# Antibody Fv variants against a bacterial cupin type-2 domain-containing protein

Target (residues cited without a prefix): MKKYLTAIAFASTLSSFYSVAQQGNVSVNTLVKTTNSWDGSSLPAYPSGTPEITILDINIPAGTTLPLHIHPVINAGVVIKGQLKVTKPSGEVLMLNAGDPIVELVNQVHTGKALGEEDVRIIVFYAGEKGKAITVKKQ

Starting Fv (H: heavy, L: light, each numbered sequentially): VH: QITLKESGPTLVKPTQTLTLTCTFSGFSLSTEDGVDSWIRQPPGKALEWLASIFHEDPKLYNPSLKSRLTVTKDTSKNQVVLTMTNMDPVDTATYYCARNDPSRKNYWGQGTLVTVSS VL: DIQMTQSPSSLSTSVGDRVTITCRASQDVNNNLAWYQQKPGKAPKLLIYDATKLQSGVASRFSGSGSGTDFTFTISSLQPEDVATYFCQQYATFVYTFGQGTKLEIK

The predicted pose of the binder on its target:
Amino acid sequence: MKKYLTAIAFASTLSSFYSVAQQGNVSVNTLVKTTNSWDGSSLPAYPSGTPEITILDINIPAGTTLPLHIHPVINAGVVIKGQLKVTKPSGEVLMLNAGDPIVELVNQVHTGKALGEEDVRIIVFYAGEKGKAITVKKQ
Amino acid sequence: QITLKESGPTLVKPTQTLTLTCTFSGFSLSTEDGVDSWIRQPPGKALEWLASIFHEDPKLYNPSLKSRLTVTKDTSKNQVVLTMTNMDPVDTATYYCARNDPSRKNYWGQGTLVTVSS
Amino acid sequence: DIQMTQSPSSLSTSVGDRVTITCRASQDVNNNLAWYQQKPGKAPKLLIYDATKLQSGVASRFSGSGSGTDFTFTISSLQPEDVATYFCQQYATFVYTFGQGTKLEIK
Repeated sequence: MKKYLTAIAFASTLSSFYSVAQQGNVSVNTLVKTTNSWDGSSLPAYPSGTPEITILDINIPAGTTLPLHIHPVINAGVVIKGQLKVTKPSGEVLMLNAGDPIVELVNQVHTGKALGEEDVRIIVFYAGEKGKAITVKKQ
Repeated sequence: QITLKESGPTLVKPTQTLTLTCTFSGFSLSTEDGVDSWIRQPPGKALEWLASIFHEDPKLYNPSLKSRLTVTKDTSKNQVVLTMTNMDPVDTATYYCARNDPSRKNYWGQGTLVTVSS
Repeated sequence: DIQMTQSPSSLSTSVGDRVTITCRASQDVNNNLAWYQQKPGKAPKLLIYDATKLQSGVASRFSGSGSGTDFTFTISSLQPEDVATYFCQQYATFVYTFGQGTKLEIK
């Protein structure tokens, strides 16, 4: 009489459920995968201290130019509405439309402007550390 | 092609205000992105950054000189203007304007020597 | 401010020699580092930007390396026309600063 392991049948069942869930009604689009900010500069390591995630829903009124600022932590976002222009001191520019991702500069000064007649709405994720600011403005 | 030219007085007395103009040719300042800067060089010394102005008007100033500096843009004349108040003999230098465009092309004017003396 | 320290302050060497100039930033500037060449009576000329990238129209004997705080500029084989003063510049933060320069001469 052959011995069958219950673990084999259970593992096969879990694998099948995973496959159906993955292939069925789920769709995945990679918007960005990188070790660099949008200008090609290297991202820093993730912080070693106590992690603190911040997600901001930012509305930038049409025609507004943001103050020059720095983000001391890794941050990435997706434009939900409008057209955003990001500029760094080198003269380099990134143009973002609705649906476009950004992996933003870290510890480098930049500004942004809401172009055209629409407000810009952007969702930004900050991979920060407790006690560390996510934005430092020029003043 | 693209050229930058500094213009303004070459001799200034102490305490006077210096106004320098950078005139761009070969493109339109109103439509073309870029970052425009003023840099000076005292005779035989290192370059010193003074100010920068972005296409959308954000400005940066050298903090050691910020109270004395104003940078503005006049797109109708295709010009960037530097004003520096309370000139002193130590401000004697060649003054340059420079531009970085979005493709990282870098342009300099030929420079203008400004002498500050009684 | 971020201080930029170049070494050496002057250098005298022969045509065909390898030239190395270093630049140290007092703080991390990532790759926001440029190298300029300046000949007497002329405006500076950008050679290297973003620490390692050769500017269009610049000879391939010029190169840059490094990131963070320590940067190196190299001329692989010195030519007579390379006699100049060389400057590094950082542009990472709200204040841009230049190194004091390295005067390069031919023996």

All structures and outcomes here come from computational prediction, and none has been measured in an assay.

## 1. L:Asn31→His

L:Asn31→His, in CDR-L1, is expected to enhance affinity, and this variant becomes the parent. The asparagine rests against Ser41 in a target loop, while histidine keeps that contact and also reaches Asp39. The larger polar ring probably covers this loop better. Elsewhere, L:Tyr91 meets Ser90 and L:Phe94 meets Lys137, while H:Pro58 leaves Thr111, so the benefit may not be wholly local.

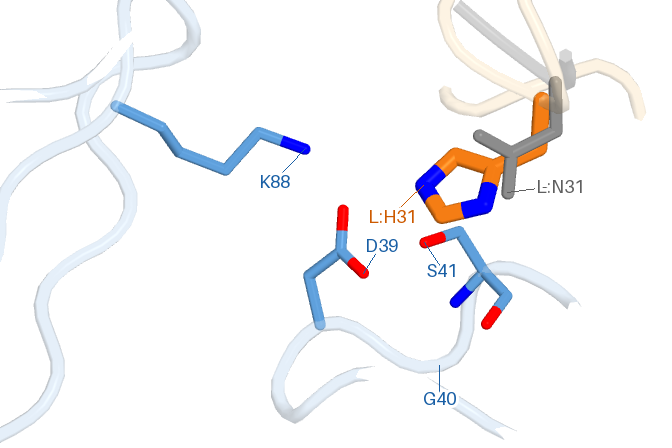
L:Asn31→His, with the old side chain in gray, the new one in orange, and target residues Asp39, Gly40, Ser41 and Lys88 in blue. Only one of the repeated predictions is pictured each time, with dashes for its possible hydrogen bonds; the description keeps to bonds found in a majority of the models.

## 2. H:Pro102→Arg

Predicted affinity is essentially unchanged by H:Pro102→Arg in CDR-H3, so the parent stays. Both residues lie against Val93 on a target strand. The arginine forms no salt bridge, which suggests that its added length and charge go unused.

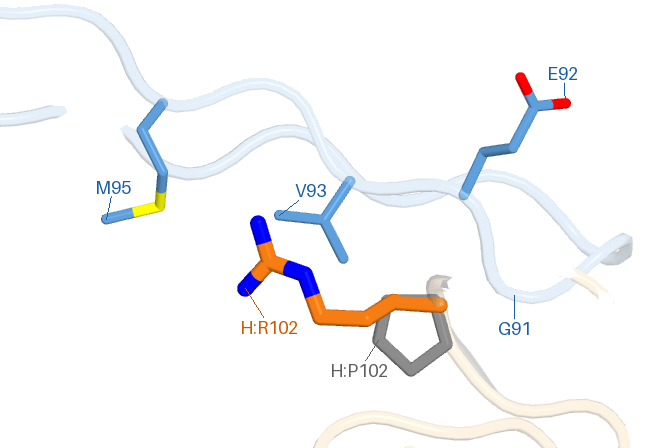
H:Pro102→Arg beside target residues Gly91, Glu92, Val93 and Met95.

## 3. H:Glu56→Asn

The CDR-H2 mutation H:Glu56→Asn is expected to reduce affinity and is dropped. Glutamate forms salt bridges with Lys85 and Lys113 and also touches Thr65. Asparagine stays against Thr65 and Lys113 and hydrogen-bonds to Lys85, but a neutral amide cannot balance the charge of the lysines. Losing the salt bridges is the likely cost, despite new contacts of H:Asp33 with Lys85 and H:Pro58 with Thr111.

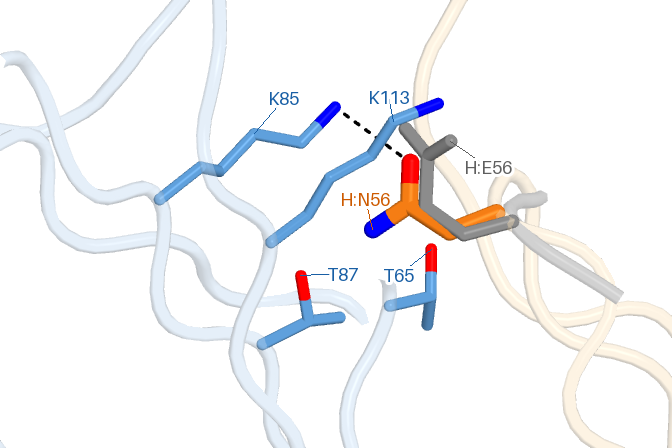
H:Glu56→Asn with target residues Thr65, Lys85, Thr87 and Lys113.

## 4. H:Glu56→Asp

At the same position, H:Glu56→Asp is expected to enhance affinity and is carried forward. Aspartate is one methylene shorter and gives up some close packing with Lys85, yet retains the salt bridges to Lys85 and Lys113. H:Asp33 settles against Lys85 and H:Pro58 against Thr111, while L:Phe94 loses touch with Val136.

The asparagine variant gains the same neighboring contacts, so they are not enough on their own. A reasonable inference is that a short side chain improves the fit, provided the negative charge remains.

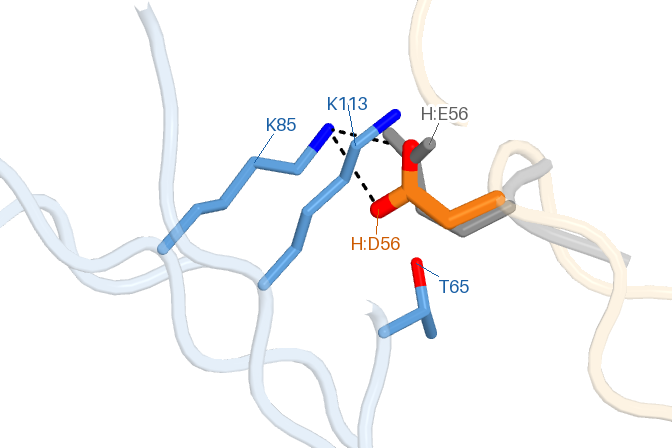
H:Glu56→Asp near target residues Thr65, Lys85 and Lys113.

## 5. L:Tyr91→Ala

With L:Tyr91→Ala in CDR-L3, expected affinity holds level, and the parent keeps its tyrosine. The ring lies against Ser90, whereas alanine only grazes Pro89. H:Arg104 loses its hydrogen bond to the Ser90 backbone, but H:Val35 meets Pro89, H:Asn100 meets Ser90, and L:Asn30 bonds to the Ser42 backbone. These gains may offset the missing ring.

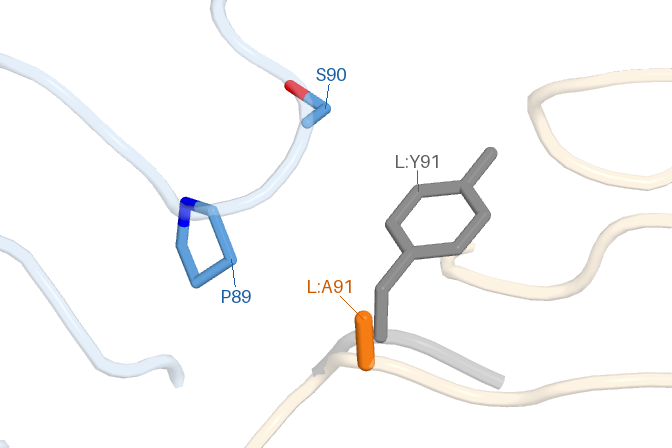
L:Tyr91→Ala next to target residues Pro89 and Ser90.

## 6. L:Tyr96→Leu

Enhanced affinity is expected from L:Tyr96→Leu, also in CDR-L3, and the mutation joins the parent. Tyrosine presses against Pro89 and hydrogen-bonds to its backbone, while leucine hardly reaches it. H:Val35 now contacts Pro89, and L:His31 gains a hydrogen bond to Asp39 and a contact with Gly40. Packing is lost between H:Asp33 and Val93 and between H:Arg104 and Ser90.

The leucine's own contacts do not explain the improvement. Removing the bulky ring may let the surrounding loops seat more comfortably.

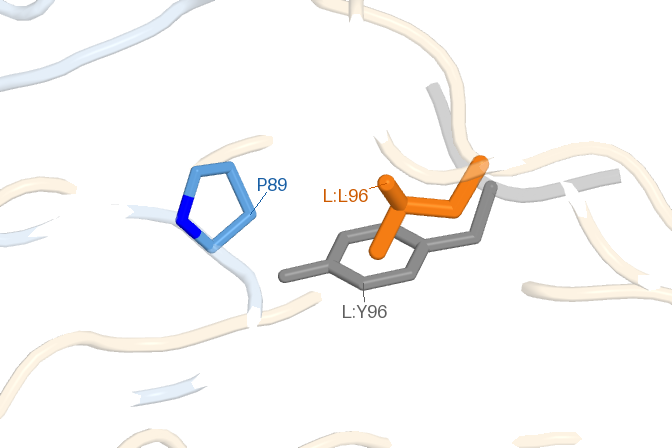
L:Tyr96→Leu beside target residue Pro89.

## 7. L:Phe94→Trp

L:Phe94→Trp in CDR-L3 makes no clear difference to predicted affinity and is not kept. Either ring touches Leu68, His69, Ile70, Val109, Lys137 and Lys138, a patch where aliphatic side chains and lysine stems offer nonpolar surface. Some contacts shift elsewhere, but the indole finds no additional partner. Phenylalanine appears large enough to span the patch already.

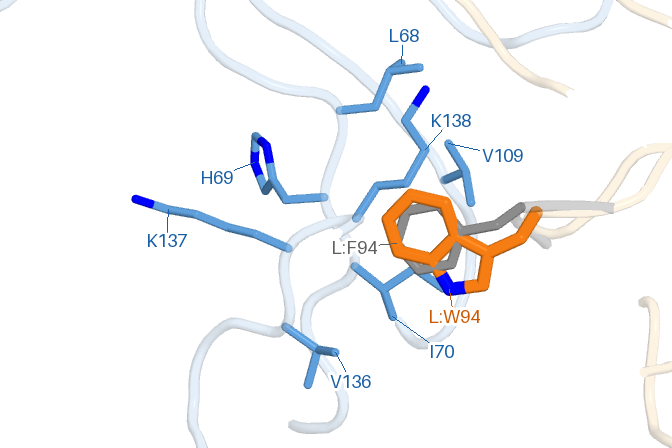
L:Phe94→Trp among target residues Leu68, His69, Ile70, Val109, Lys137 and Lys138.

## 8. L:Asn30→Leu

The CDR-L1 mutation L:Asn30→Leu is expected to leave affinity about where it is, so the parent stands. Leucine preserves the contact with Ser41 and adds one with Gln108. Both partners are polar, and a hydrophobic side chain probably earns little by covering them.

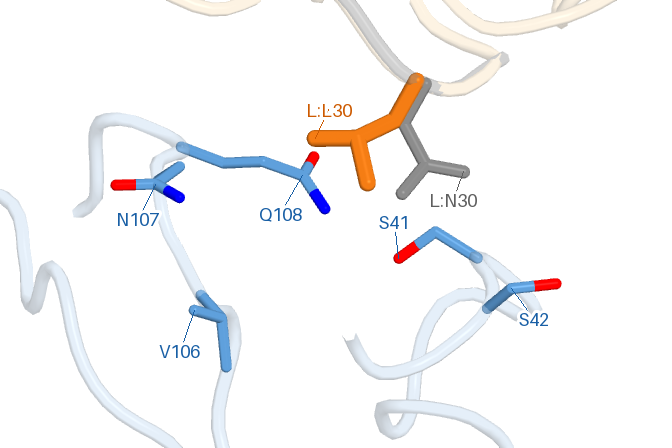
L:Asn30→Leu with target residues Ser41, Ser42, Val106, Asn107 and Gln108.

## 9. H:Ser30→Ala

No appreciable change in affinity is predicted for H:Ser30→Ala in CDR-H1, and serine is retained. Neither residue makes a lasting contact with the target, so removing the hydroxyl seems to cost the interface nothing.

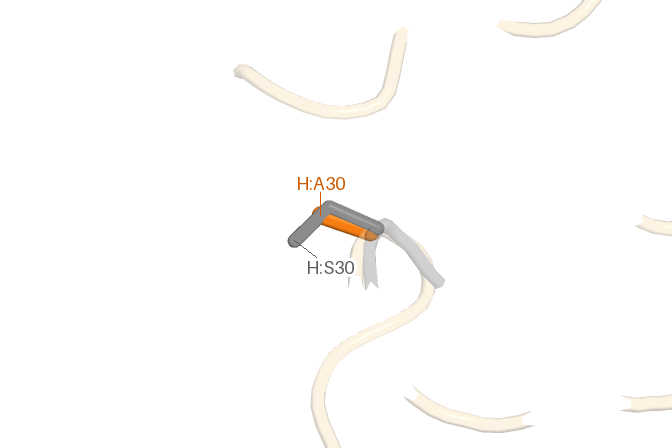
H:Ser30→Ala, with no target residue close enough to be drawn.

## 10. L:Phe94→Ile

L:Phe94→Ile is expected to reduce affinity, and the parent keeps phenylalanine. Isoleucine holds on to Val109 and Lys138 but no longer reaches Leu68, His69, Ile70 or Lys137. Among other shifts, hydrogen bonds from H:Lys66 to the Gln139 backbone and from H:Arg104 to the Ser90 backbone disappear. The compact, β-branched side chain is hydrophobic but apparently covers too little of the patch.

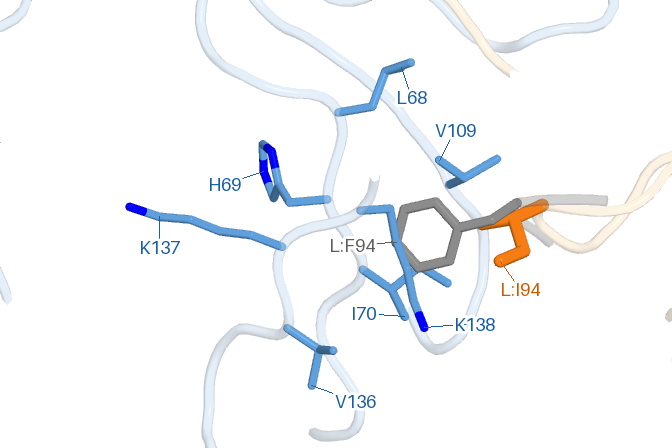
L:Phe94→Ile with target residues Leu68, His69, Ile70, Val109, Lys137 and Lys138.

## 11. L:Phe94→Leu

For L:Phe94→Leu, the expectation is reduced affinity, and the mutation is set aside. Leucine touches Ile70, Val109 and Lys138 but gives up Leu68, His69 and Lys137, with no contact changes elsewhere. Since both aliphatic replacements fall short while tryptophan matches the parent, the site seems to favor a broad aromatic face.

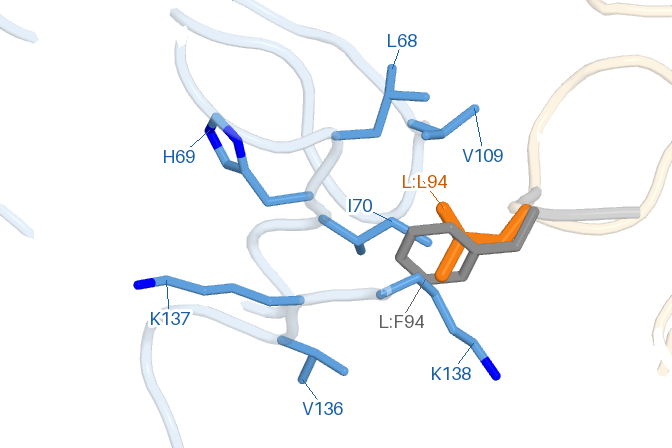
L:Phe94→Leu near target residues Leu68, His69, Ile70, Val109, Lys137 and Lys138.

## 12. H:Arg104→Ser

In CDR-H3, H:Arg104→Ser is expected to reduce affinity and is not carried forward. Arginine lies along Glu92, forms a salt bridge with it and donates a hydrogen bond to the Ser90 backbone. Serine, short and uncharged, only skims these residues. The lost reach and charge probably outweigh a new contact between L:Asn32 and Gln108.

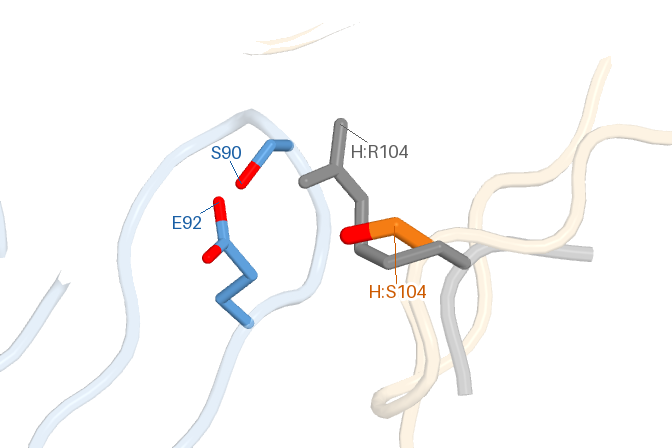
H:Arg104→Ser beside target residues Ser90 and Glu92.

## 13. L:Asn30→Glu

L:Asn30→Glu comes out about even with the parent in predicted affinity and is not adopted. Glutamate touches Ser41 as asparagine does and finds no charged partner. Elsewhere, L:Leu96 meets Pro89, while the salt bridge from H:Arg104 to Glu92 and the hydrogen bonds of H:Lys66 and L:His31 drop out. The contacts do not explain why these losses carry no clear penalty, which cautions against crediting the value of H:Arg104 to its salt bridge alone.

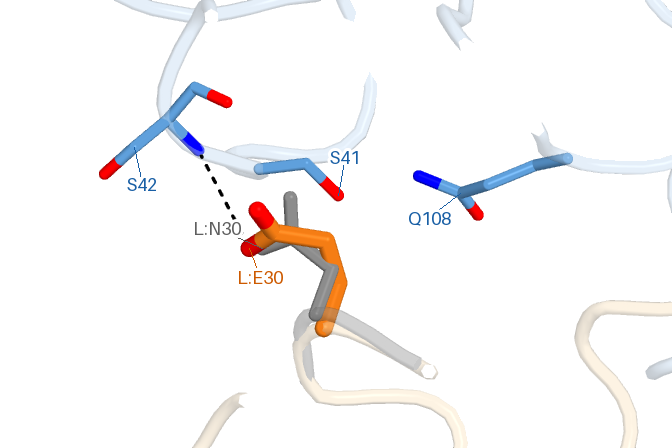
L:Asn30→Glu with target residues Ser41, Ser42 and Gln108.

## 14. L:Asn32→Asp

The CDR-L1 mutation L:Asn32→Asp is expected to be neutral for affinity, leaving the parent in place. Asparagine hydrogen-bonds to Lys88 and Gln108. Aspartate keeps the bond to Gln108 and forms a salt bridge with Lys88, and L:His31 gains a hydrogen bond to Ser41. However, the new carboxylate also sits near Asp39, so repulsion may cancel the added attraction.

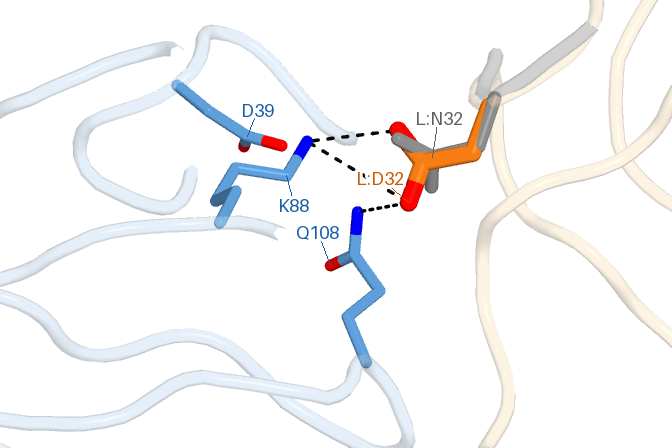
L:Asn32→Asp among target residues Asp39, Lys88 and Gln108.

## Final design

The best variant carries H:Glu56→Asp/L:Asn31→His/L:Tyr96→Leu. It is expected to enhance affinity greatly over the starting Fv, and its interface is predicted with confidence.

Final Fv: VH: QITLKESGPTLVKPTQTLTLTCTFSGFSLSTEDGVDSWIRQPPGKALEWLASIFHDDPKLYNPSLKSRLTVTKDTSKNQVVLTMTNMDPVDTATYYCARNDPSRKNYWGQGTLVTVSS VL: DIQMTQSPSSLSTSVGDRVTITCRASQDVNHNLAWYQQKPGKAPKLLIYDATKLQSGVASRFSGSGSGTDFTFTISSLQPEDVATYFCQQYATFVLTFGQGTKLEIK

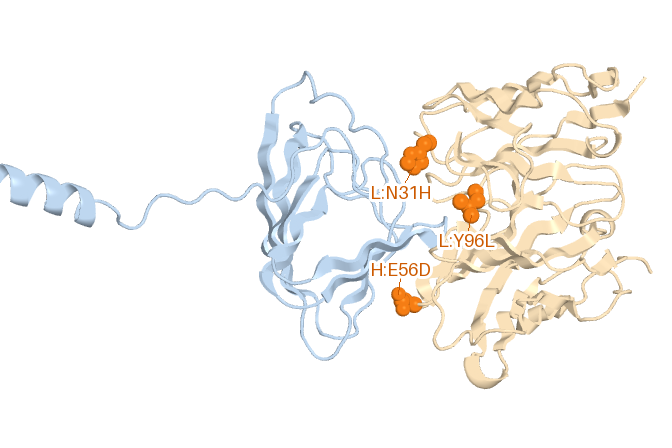
The final complex, with the target in pale blue, the binder in pale orange and the side chains that differ from the start as orange spheres.

## What this target wants from a binder

The predictions favor an aromatic ring at L:94 across the patch around Leu68, Ile70 and Val109. They also favor an acid at H:56 facing Lys85 and Lys113, preferably the shorter aspartate, and a long, basic hydrogen-bond donor at H:104 reaching Ser90 and Glu92. Histidine does better than asparagine at L:31 against the Asp39–Ser41 loop, and leucine does better than tyrosine at L:96 despite making less direct contact.

The modelled interface also includes H:Phe54 against Leu68, Thr87 through Pro89, and Thr111, a salt bridge from H:Asp33 to Lys85, and a backbone hydrogen bond between L:Ala92 and Val109. No variant tests their importance.

The changes to avoid are smaller aliphatic residues at L:94, a neutral amide at H:56 and a short, uncharged residue at H:104. The substitutions tried at H:30, H:102, L:30, L:32 and L:91 are tolerated but bring no predicted gain, even where they add a contact or a salt bridge.